Side-chain replacements in a nanobody against PleD

A tryptophan on a helix of the bacterial response regulator PleD marked the site for this nanobody, together with nearby phenylalanines and arginines. Every structure described here, and every gain, loss or lack of change, was estimated by computation rather than measured.

Target sequence: MPKILIVDDIRSDVQLMADTLRPAGYECIRASNGLEAIERARTEQPDLILLDIVMPGQDGFATCRQLKRDATTKHIPVVIVSSKNGESDRFWSQRQGAADYLTKPFSPNDLLAIVRKYV

Starting nanobody: EVQLVESGGGVVQPGRSLRLSCAASGFTSENYEEHWVRQAPGKGLEWIGNIDYRGDTDYNPSLKSLVTISRDDSTNTLYLQMNSLRAEDTAIYYCAREDFGPSENYFKIYWGKGTLVTVSS

In silico complex, binder last:
Amino acid sequence: MPKILIVDDIRSDVQLMADTLRPAGYECIRASNGLEAIERARTEQPDLILLDIVMPGQDGFATCRQLKRDATTKHIPVVIVSSKNGESDRFWSQRQGAADYLTKPFSPNDLLAIVRKYV
Amino acid sequence: EVQLVESGGGVVQPGRSLRLSCAASGFTSENYEEHWVRQAPGKGLEWIGNIDYRGDTDYNPSLKSLVTISRDDSTNTLYLQMNSLRAEDTAIYYCAREDFGPSENYFKIYWGKGTLVTVSS
Repeated sequence: MPKILIVDDIRSDVQLMADTLRPAGYECIRASNGLEAIERARTEQPDLILLDIVMPGQDGFATCRQLKRDATTKHIPVVIVSSKNGESDRFWSQRQGAADYLTKPFSPNDLLAIVRKYV
Repeated sequence: EVQLVESGGGVVQPGRSLRLSCAASGFTSENYEEHWVRQAPGKGLEWIGNIDYRGDTDYNPSLKSLVTISRDDSTNTLYLQMNSLRAEDTAIYYCAREDFGPSENYFKIYWGKGTLVTVSS
């Protein structure tokens, strides 16, 4: 069963994603900030990370950069999930090594489609 | 307070070379990367390359043979040398700076105002 790490400080957003992914056959685990995300990525070795870059006190781009520079986690695809939709945000996400970008709000089908690209 | 200012743009004939400058002021971070990025009319942002605080460069593979990035640390000036310019190189050229905090948990991006390069016969 593929394991998806959902990184978001907002419980309702995590629950929405998990409620879509679990019935589709994915195991979901959560981190509420970038430091927790890095630790769980190392220990749980998820097959995909869904990372919200808009989190208080933590820059999601920095989290993505750290994941992609760490030998134990750099192989894990990271999809940025964000309400930001600026051309600069998409550009810099790619520069940090993100595999893809999903803009909030998204449909359940959009989420499933993007997850299937990388798992 | 912090500022990035590009210069050296203008109209240039195809086949010629051009050097752009980016003067940085007000920055105090010790861990950073500086980038050149361009945007052709009606197109998205295209990464050209970067240089980090140690002086190590990396380039967009499609542009690597045409461009050179350098920095003069005594003047805090970033340079982009472009050779064999073509009409498709017409774009607004930006310098950008990624600042990282001491723990790399902080991340901020600064953009210059841009300088227009027009390659036209």

Numbering ran sequentially along each chain, not by an antibody scheme. Initially, the target's Trp92 was surrounded by the binder's His35, Ala96, Glu98, Ile109 and Trp111, while its Phe91 lay against the nanobody framework. Each round made replacements in the baseline, meaning the best nanobody so far.

Round 1 changed glutamate 33 to aspartate and histidine 35 to phenylalanine, both in CDR1. Glu33 had formed salt bridges with the target's Arg65 and Arg69, and His35 had rested against its Trp92. Computed binding fell sharply, and the pair was dropped. The complex could not be modelled reliably, so no contacts were available to explain the loss.

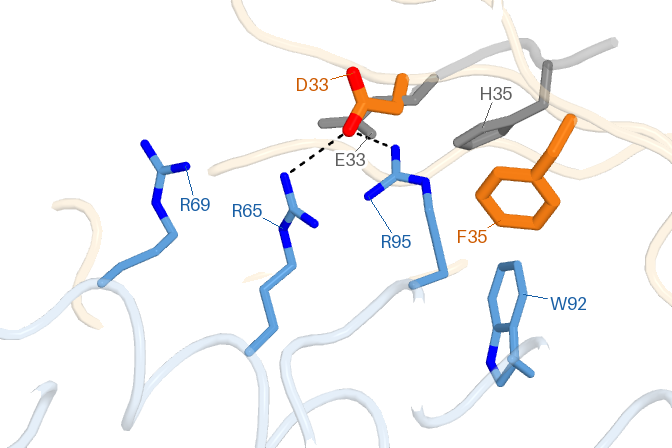
Glutamate 33 to aspartate and histidine 35 to phenylalanine, with old side chains in gray, new ones in orange, and target Arg65, Arg69, Trp92 and Arg95 in blue. Only one of the repeated predictions is pictured each time, with dashes for its possible hydrogen bonds; a bond that most other predictions lack is treated as absent in the text.

Round 2 changed asparagine 105 to threonine and phenylalanine 107 to glutamine in CDR3. Asn105 had hydrogen-bonded to the target's Gln66, and Phe107 had covered its Asp59, Phe61, Ala62 and Gln96. The modelled interaction got stronger, making this the baseline. Thr105 only grazed PleD, but Gln107 met target Phe61 and hydrogen-bonded to the Ala62 backbone, while the binder's Glu104 gained a salt bridge to target Arg65. These new polar links may have supplied the gain.

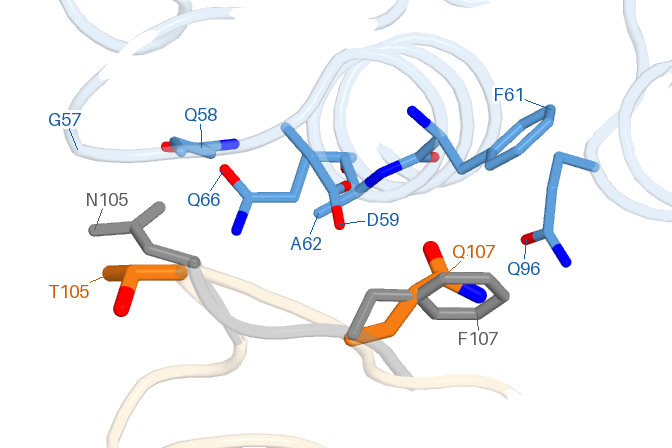
Asparagine 105 to threonine and phenylalanine 107 to glutamine, near target Phe61, Ala62 and Gln66.

Round 3 changed glutamate 33 to aspartate and, in CDR3, phenylalanine 100 to serine. Both old residues had engaged the target's Arg65, by charge and by packing respectively. The modelled interaction became much weaker. Neither new residue held a lasting contact, and the binder's Glu104 also lost Arg65, although its Glu98 picked it up. The shorter side chains probably could not reach the arginine.

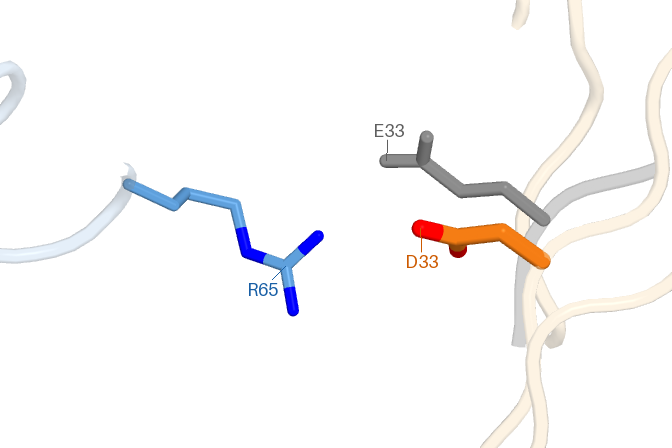
Glutamate 33 to aspartate, beside target Arg65.

Round 4 changed glutamine 107 to tyrosine and isoleucine 109 to methionine in CDR3. Gln107 had contacted the target's Phe61 and Ala62 backbone, and Ile109 its Trp92. Computed binding held about level, so the baseline stayed. Tyr107 lay against target Phe61 and Gln96, and Met109 spanned Phe61 and Trp92. Extra packing may have offset the lost hydrogen bond.

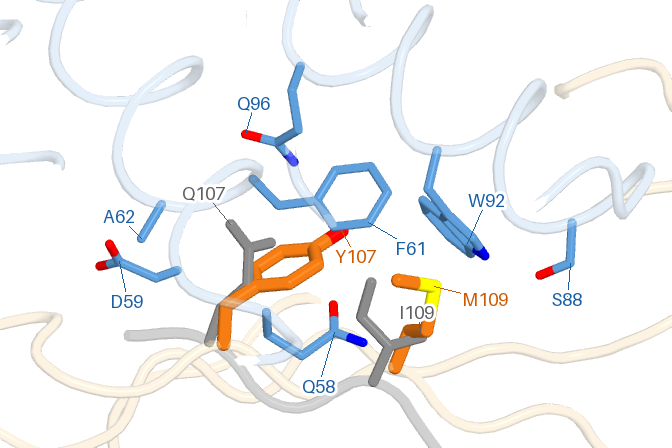
Glutamine 107 to tyrosine and isoleucine 109 to methionine, with target Phe61, Trp92 and Gln96.

In round 5, glutamate 33 to tryptophan accompanied threonine 105 to phenylalanine. Glu33 had paired with the target's Arg65, while Thr105 had skimmed the surface around its Gln66. Computed binding went down. Phe105 reached target Leu35, Ile38 and Gln66, but Trp33 found no stable partner, and the binder's Glu104 lost its links. Losing the salt bridges to Arg65 probably outweighed the added hydrophobic contact.

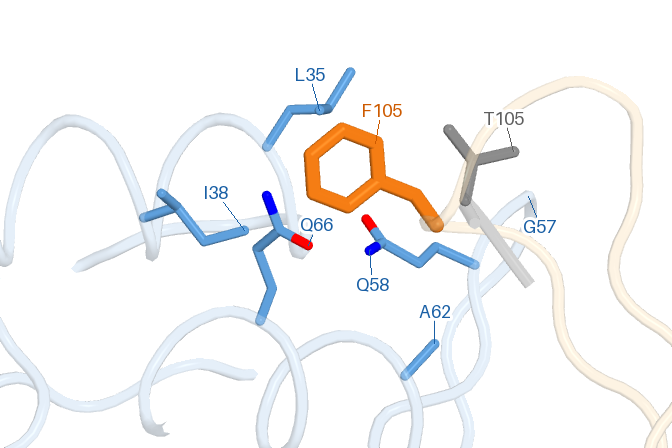
Threonine 105 to phenylalanine, near target Leu35, Ile38 and Gln66.

Round 6 changed histidine 35 to valine and glutamine 107 to tyrosine. His35 had touched the target's Trp92, and Gln107 its Phe61 and Ala62. The result was a weaker modelled interaction. Val35 still met Trp92 and Tyr107 hydrogen-bonded to target Gln96, but the binder's acids rearranged: Glu33 and Glu104 left target Arg65, and Glu33 and Glu98 paired with target Arg95. Since Tyr107 had been tolerated in round 4, valine was the likelier cause, though it was not tested alone.

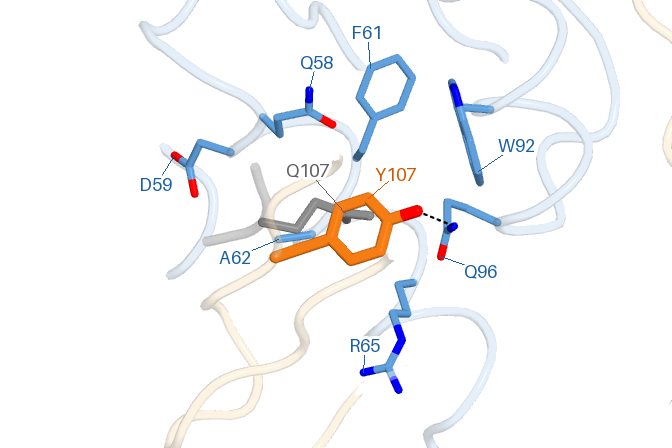
Glutamine 107 to tyrosine, among target Phe61, Ala62, Arg65 and Gln96.

Round 7 changed asparagine 50 to tyrosine in CDR2 and tyrosine 106 to glycine in CDR3. The old residues had only brushed the target's Arg95 and Ala62, respectively. Computed binding declined. Tyr50 remained marginal and Gly106 had no lasting contact, while the binder's Glu104 lost its backbone hydrogen bond to target Gln66 and its Gln107 slipped off target Phe61. A flexible glycine may have loosened the loop.

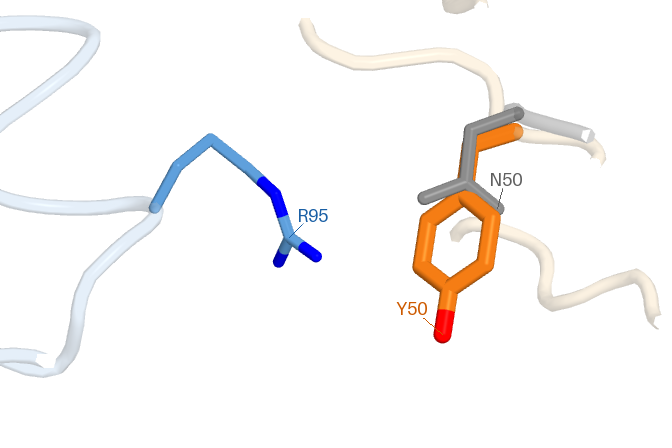
Asparagine 50 to tyrosine, beside target Arg95.

Round 8 paired tyrosine 106 to tryptophan with isoleucine 109 to leucine. Tyr106 had lightly touched the target's Ala62, and Ile109 had leaned on its Trp92. The modelled interaction weakened. Trp106 merely skirted target Gly57, Asp59 and Ala62, and Leu109 kept the Trp92 contact. The contacts did not explain the decline.

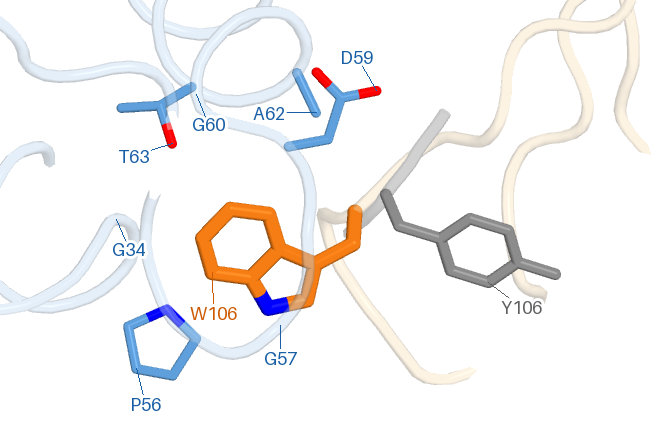
Tyrosine 106 to tryptophan, near target Gly57, Asp59 and Ala62.

Round 9 changed glutamate 104 to aspartate and isoleucine 109 to tryptophan. Glu104, in CDR3, had linked to the target's Arg65 by charge and to its Gln66 by a backbone hydrogen bond, and Ile109 had touched its Trp92. Computed binding was essentially unchanged, and neither replacement was kept. Asp104 preserved both links, while Trp109 met target Phe61 and Trp92 and hydrogen-bonded to Ser88. The binder's Gln107 lost its bond to target Ala62, perhaps cancelling any benefit.

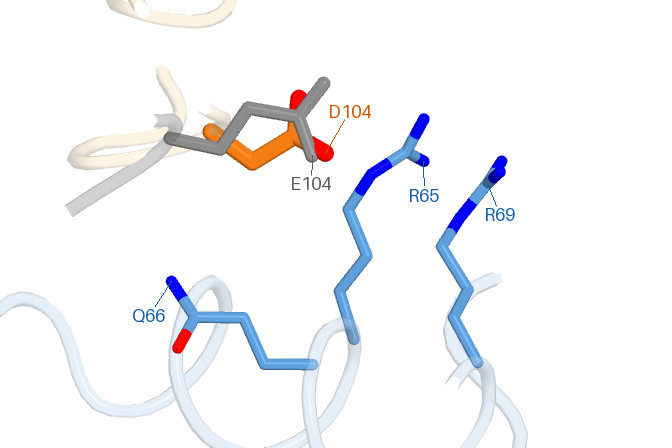
Glutamate 104 to aspartate, with target Arg65, Gln66 and Arg69.

Round 10 changed threonine 105 to aspartate and glutamine 107 to tyrosine. Thr105 had made only glancing contacts, whereas Gln107 had held the target's Phe61 and Ala62. The modelled interaction stayed about the same, leaving the baseline in place. Asp105 remained peripheral, and Tyr107 met both of the glutamine's partners and hydrogen-bonded to target Gln96. That may have compensated for the binder's Glu104 losing target Arg65 and Gln66.

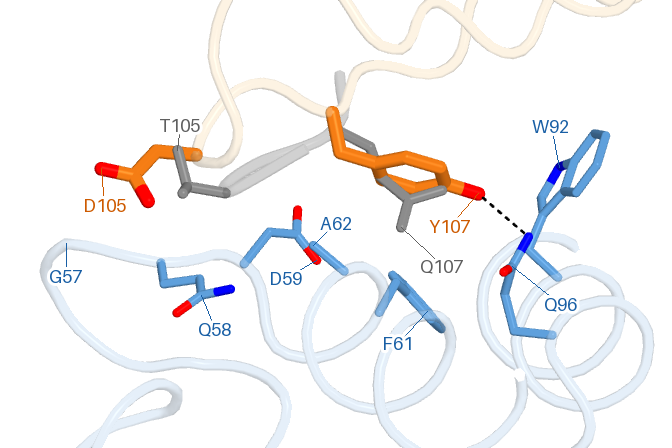
Threonine 105 to aspartate and glutamine 107 to tyrosine, near target Gln58, Phe61 and Gln96.

Round 11 changed phenylalanine 100 to leucine and glutamate 104 to arginine. Both old residues had contacted the target's Arg65, and Glu104 also its Gln66. Computed binding dropped. Leu100 still lay along Arg65, but Arg104 gave up the glutamate's links and sat close to target Arg69. A positive charge facing this basic patch was the likely problem.

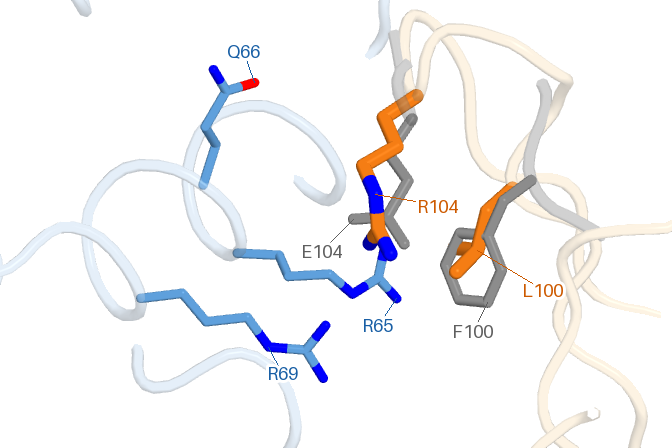
Phenylalanine 100 to leucine and glutamate 104 to arginine, with target Arg65, Gln66 and Arg69.

Round 12 combined threonine 105 to phenylalanine with glutamine 107 to isoleucine. Thr105 had hovered at the interface edge, and Gln107 had engaged the target's Phe61 and Ala62 backbone. Computed binding went up, and both replacements entered the baseline. Phe105 settled against target Leu35 and Gln58, and Ile107 against Phe61, Ala62 and Arg65, while the binder's Ile109 also reached Phe61. Better nonpolar coverage plausibly outweighed the lost hydrogen bond.

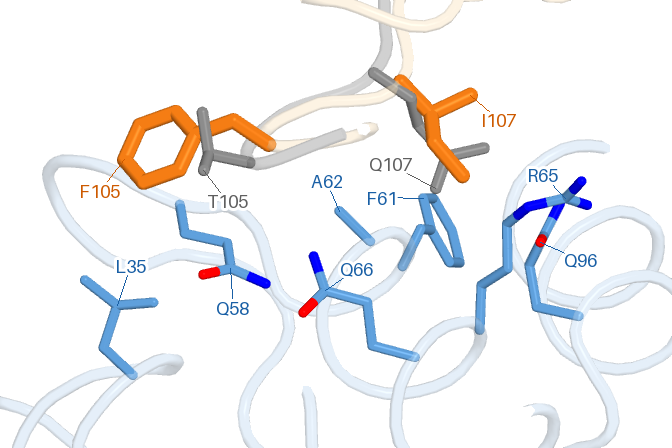
Threonine 105 to phenylalanine and glutamine 107 to isoleucine, among target Leu35, Gln58, Phe61 and Ala62.

Round 13 changed glutamate 98 to tyrosine and isoleucine 109 to methionine in CDR3. Glu98 had touched the target's Trp92 and hydrogen-bonded to its Gln96, and Ile109 had spanned its Phe61 and Trp92. The modelled interaction got far weaker. The new residues kept those contacts, but the binder's Glu104 lost its salt bridge to target Arg65. Added bulk at position 98 may have disturbed the loop, though the contacts did not account for so large a fall.

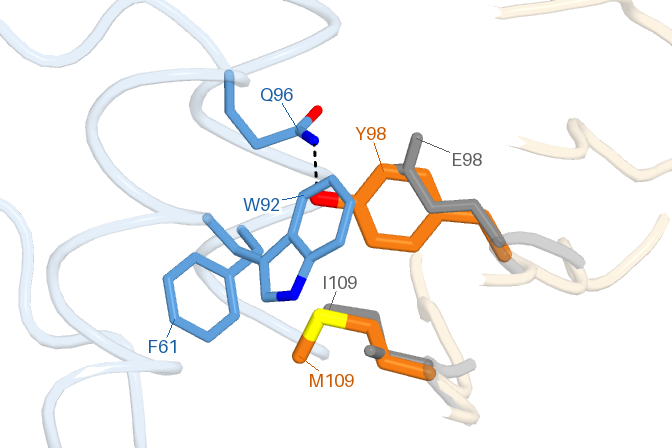
Glutamate 98 to tyrosine and isoleucine 109 to methionine, with target Phe61, Trp92 and Gln96.

Round 14 changed phenylalanine 105 to tyrosine and isoleucine 109 to phenylalanine. Phe105 had rested on the target's Leu35 and Gln58, and Ile109 on its Phe61 and Trp92. The modelled interaction strengthened, and this design became the baseline. Tyr105 made only faint contact, while Phe109 kept both aromatic partners. A phenyl ring may have fitted them better than isoleucine did, although the two replacements were not separated.

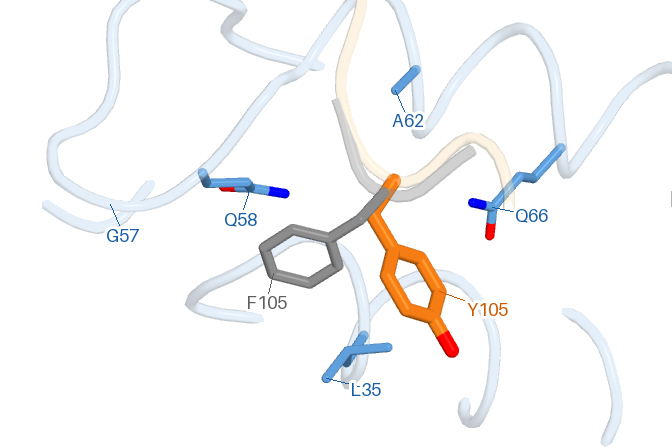
Phenylalanine 105 to tyrosine, near target Leu35, Gln58, Ala62 and Gln66.

Round 15 changed arginine 97 to histidine and isoleucine 107 to arginine in CDR3. Arg97 had lacked a stable target partner, while Ile107 had lain on the target's Phe61 and Ala62 and made a backbone hydrogen bond with its Asp59. Computed binding went down steeply. His97 likewise found no partner. Arg107 touched target Asp59 and Ala62 but left Phe61 and approached Arg65, which lost its bridge to the binder's Glu104. Charge repulsion and poorer hydrophobic packing probably both contributed.

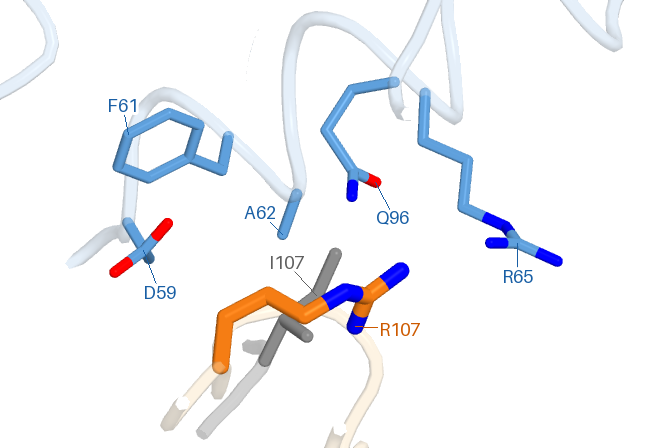
Isoleucine 107 to arginine, among target Asp59, Phe61, Ala62 and Arg65.

Round 16 changed phenylalanine 100 to leucine and serine 103 to histidine in CDR3. Phe100 had flanked the target's Arg65, and Ser103 had just reached its Gln66. Computed binding hardly moved, so the baseline was retained. Both new residues reproduced the old contacts, suggesting that leucine could stand in for the ring. Added salt bridges from the binder's Glu33 and Glu98 brought no evident benefit.

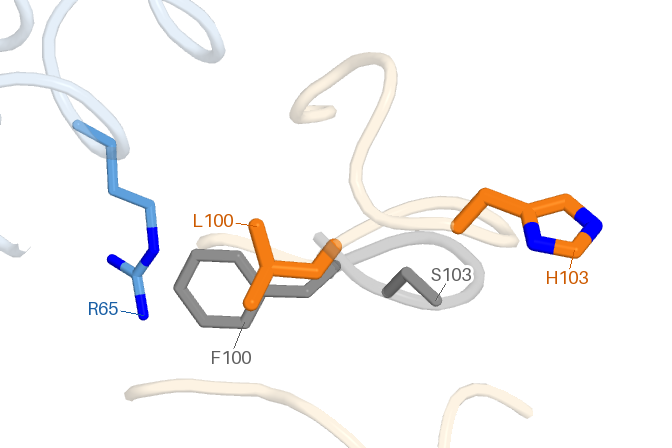
Phenylalanine 100 to leucine and serine 103 to histidine, with target Arg65.

Round 17 paired glutamate 98 to asparagine with tyrosine 110 to phenylalanine in CDR3. Glu98 had contacted the target's Trp92 and Gln96, whereas Tyr110 had held no lasting contact. The modelled interaction was about as strong as before, and the pair was set aside. Asn98 stayed against Trp92 without the hydrogen bond to Gln96, and Phe110 remained unengaged. That bond and the charge at position 98 therefore seemed dispensable.

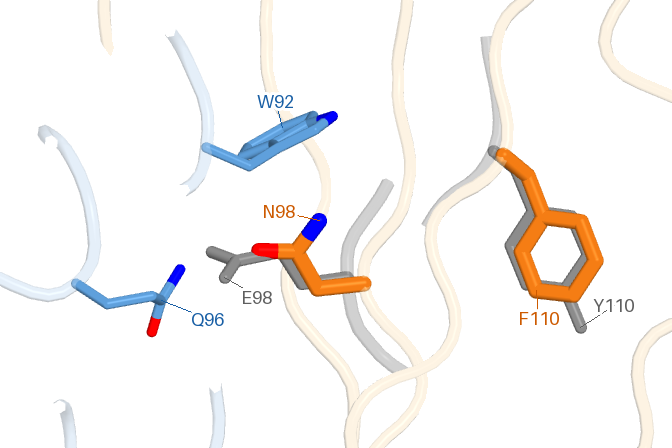
Glutamate 98 to asparagine and tyrosine 110 to phenylalanine, with target Trp92 and Gln96.

Round 18 changed tyrosine 106 to glycine and phenylalanine 109 to isoleucine. Tyr106 had by then settled against the target's Asp59, and Phe109 had bridged its Phe61 and Trp92. A large fall in computed binding followed. Gly106 scarcely reached Asp59, and Ile109 touched only Trp92. Reduced packing and a looser loop were both plausible causes.

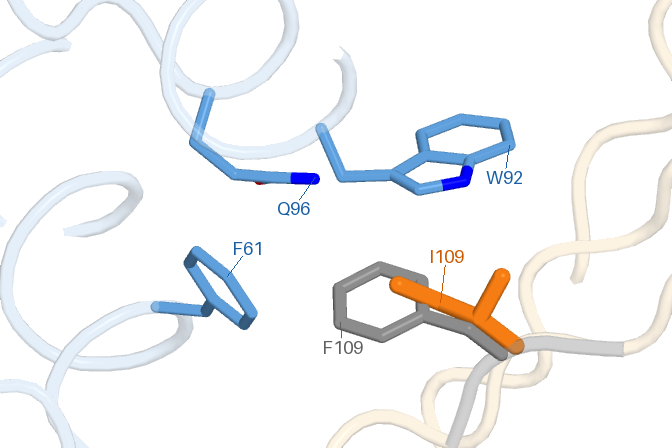
Phenylalanine 109 to isoleucine, beside target Phe61, Trp92 and Gln96.

Round 19 changed phenylalanine 100 to glutamate and isoleucine 107 to valine. Phe100 had lain along the target's Arg65, and Ile107 had engaged its Asp59, Phe61 and Ala62. The modelled interaction got weaker. Glu100 found no stable partner and the smaller Val107 lost Phe61. The binder's Glu33 and Glu104 both released Arg65, though its Glu98 paired with it. A hydrophobic residue at position 100 may have helped to hold that arginine in place.

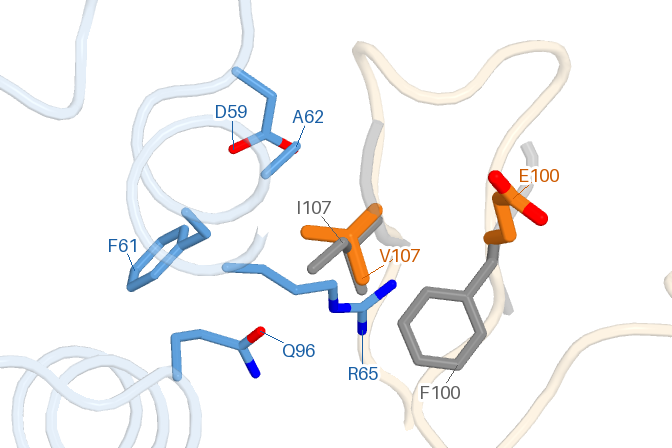
Phenylalanine 100 to glutamate and isoleucine 107 to valine, near target Phe61, Ala62 and Arg65.

The best design overall came from round 14, building on rounds 2 and 12. Its net replacements were asparagine 105 to tyrosine, phenylalanine 107 to isoleucine and isoleucine 109 to phenylalanine. Its computed binding was far stronger than the starting nanobody's, and its interface was predicted with confidence.

Final nanobody: EVQLVESGGGVVQPGRSLRLSCAASGFTSENYEEHWVRQAPGKGLEWIGNIDYRGDTDYNPSLKSLVTISRDDSTNTLYLQMNSLRAEDTAIYYCAREDFGPSEYYIKFYWGKGTLVTVSS

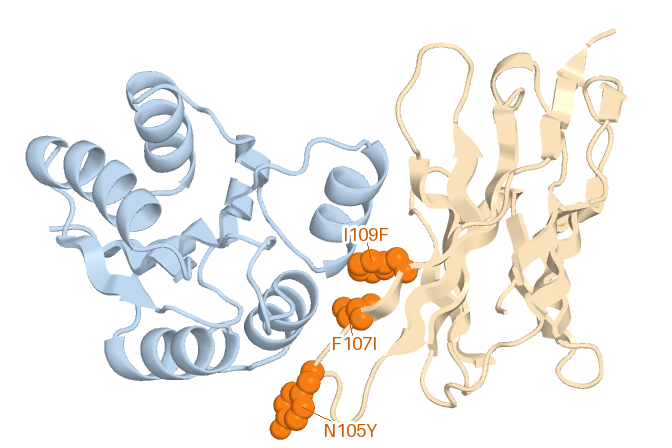
The whole final complex, with PleD in pale blue, the nanobody in pale orange and side chains that differ from the start as orange spheres.

Overall, the predictions favored a binder that covered PleD's aromatic residues and offered acids to its Arg65. The framework's Val37, Leu45, Trp47 and Trp111 enclosed target Phe91, and its Gln39 hydrogen-bonded to target Glu87, though none of these was varied. Around target Phe61 and Trp92, the preferred binder combination was histidine at 35, isoleucine at 107 and phenylalanine at 109. Around target Arg65, it was glutamate at 33, either acid at 104, and phenylalanine or leucine at 100. Tyrosine was favored at binder position 106, while 105 accepted varied side chains.

The predictions argued against arginine at binder positions 104 or 107, replacing Glu33, serine or glutamate at 100, glycine at 106 and tyrosine at 98. Because replacements always came in pairs, each of these single-position preferences remained an inference.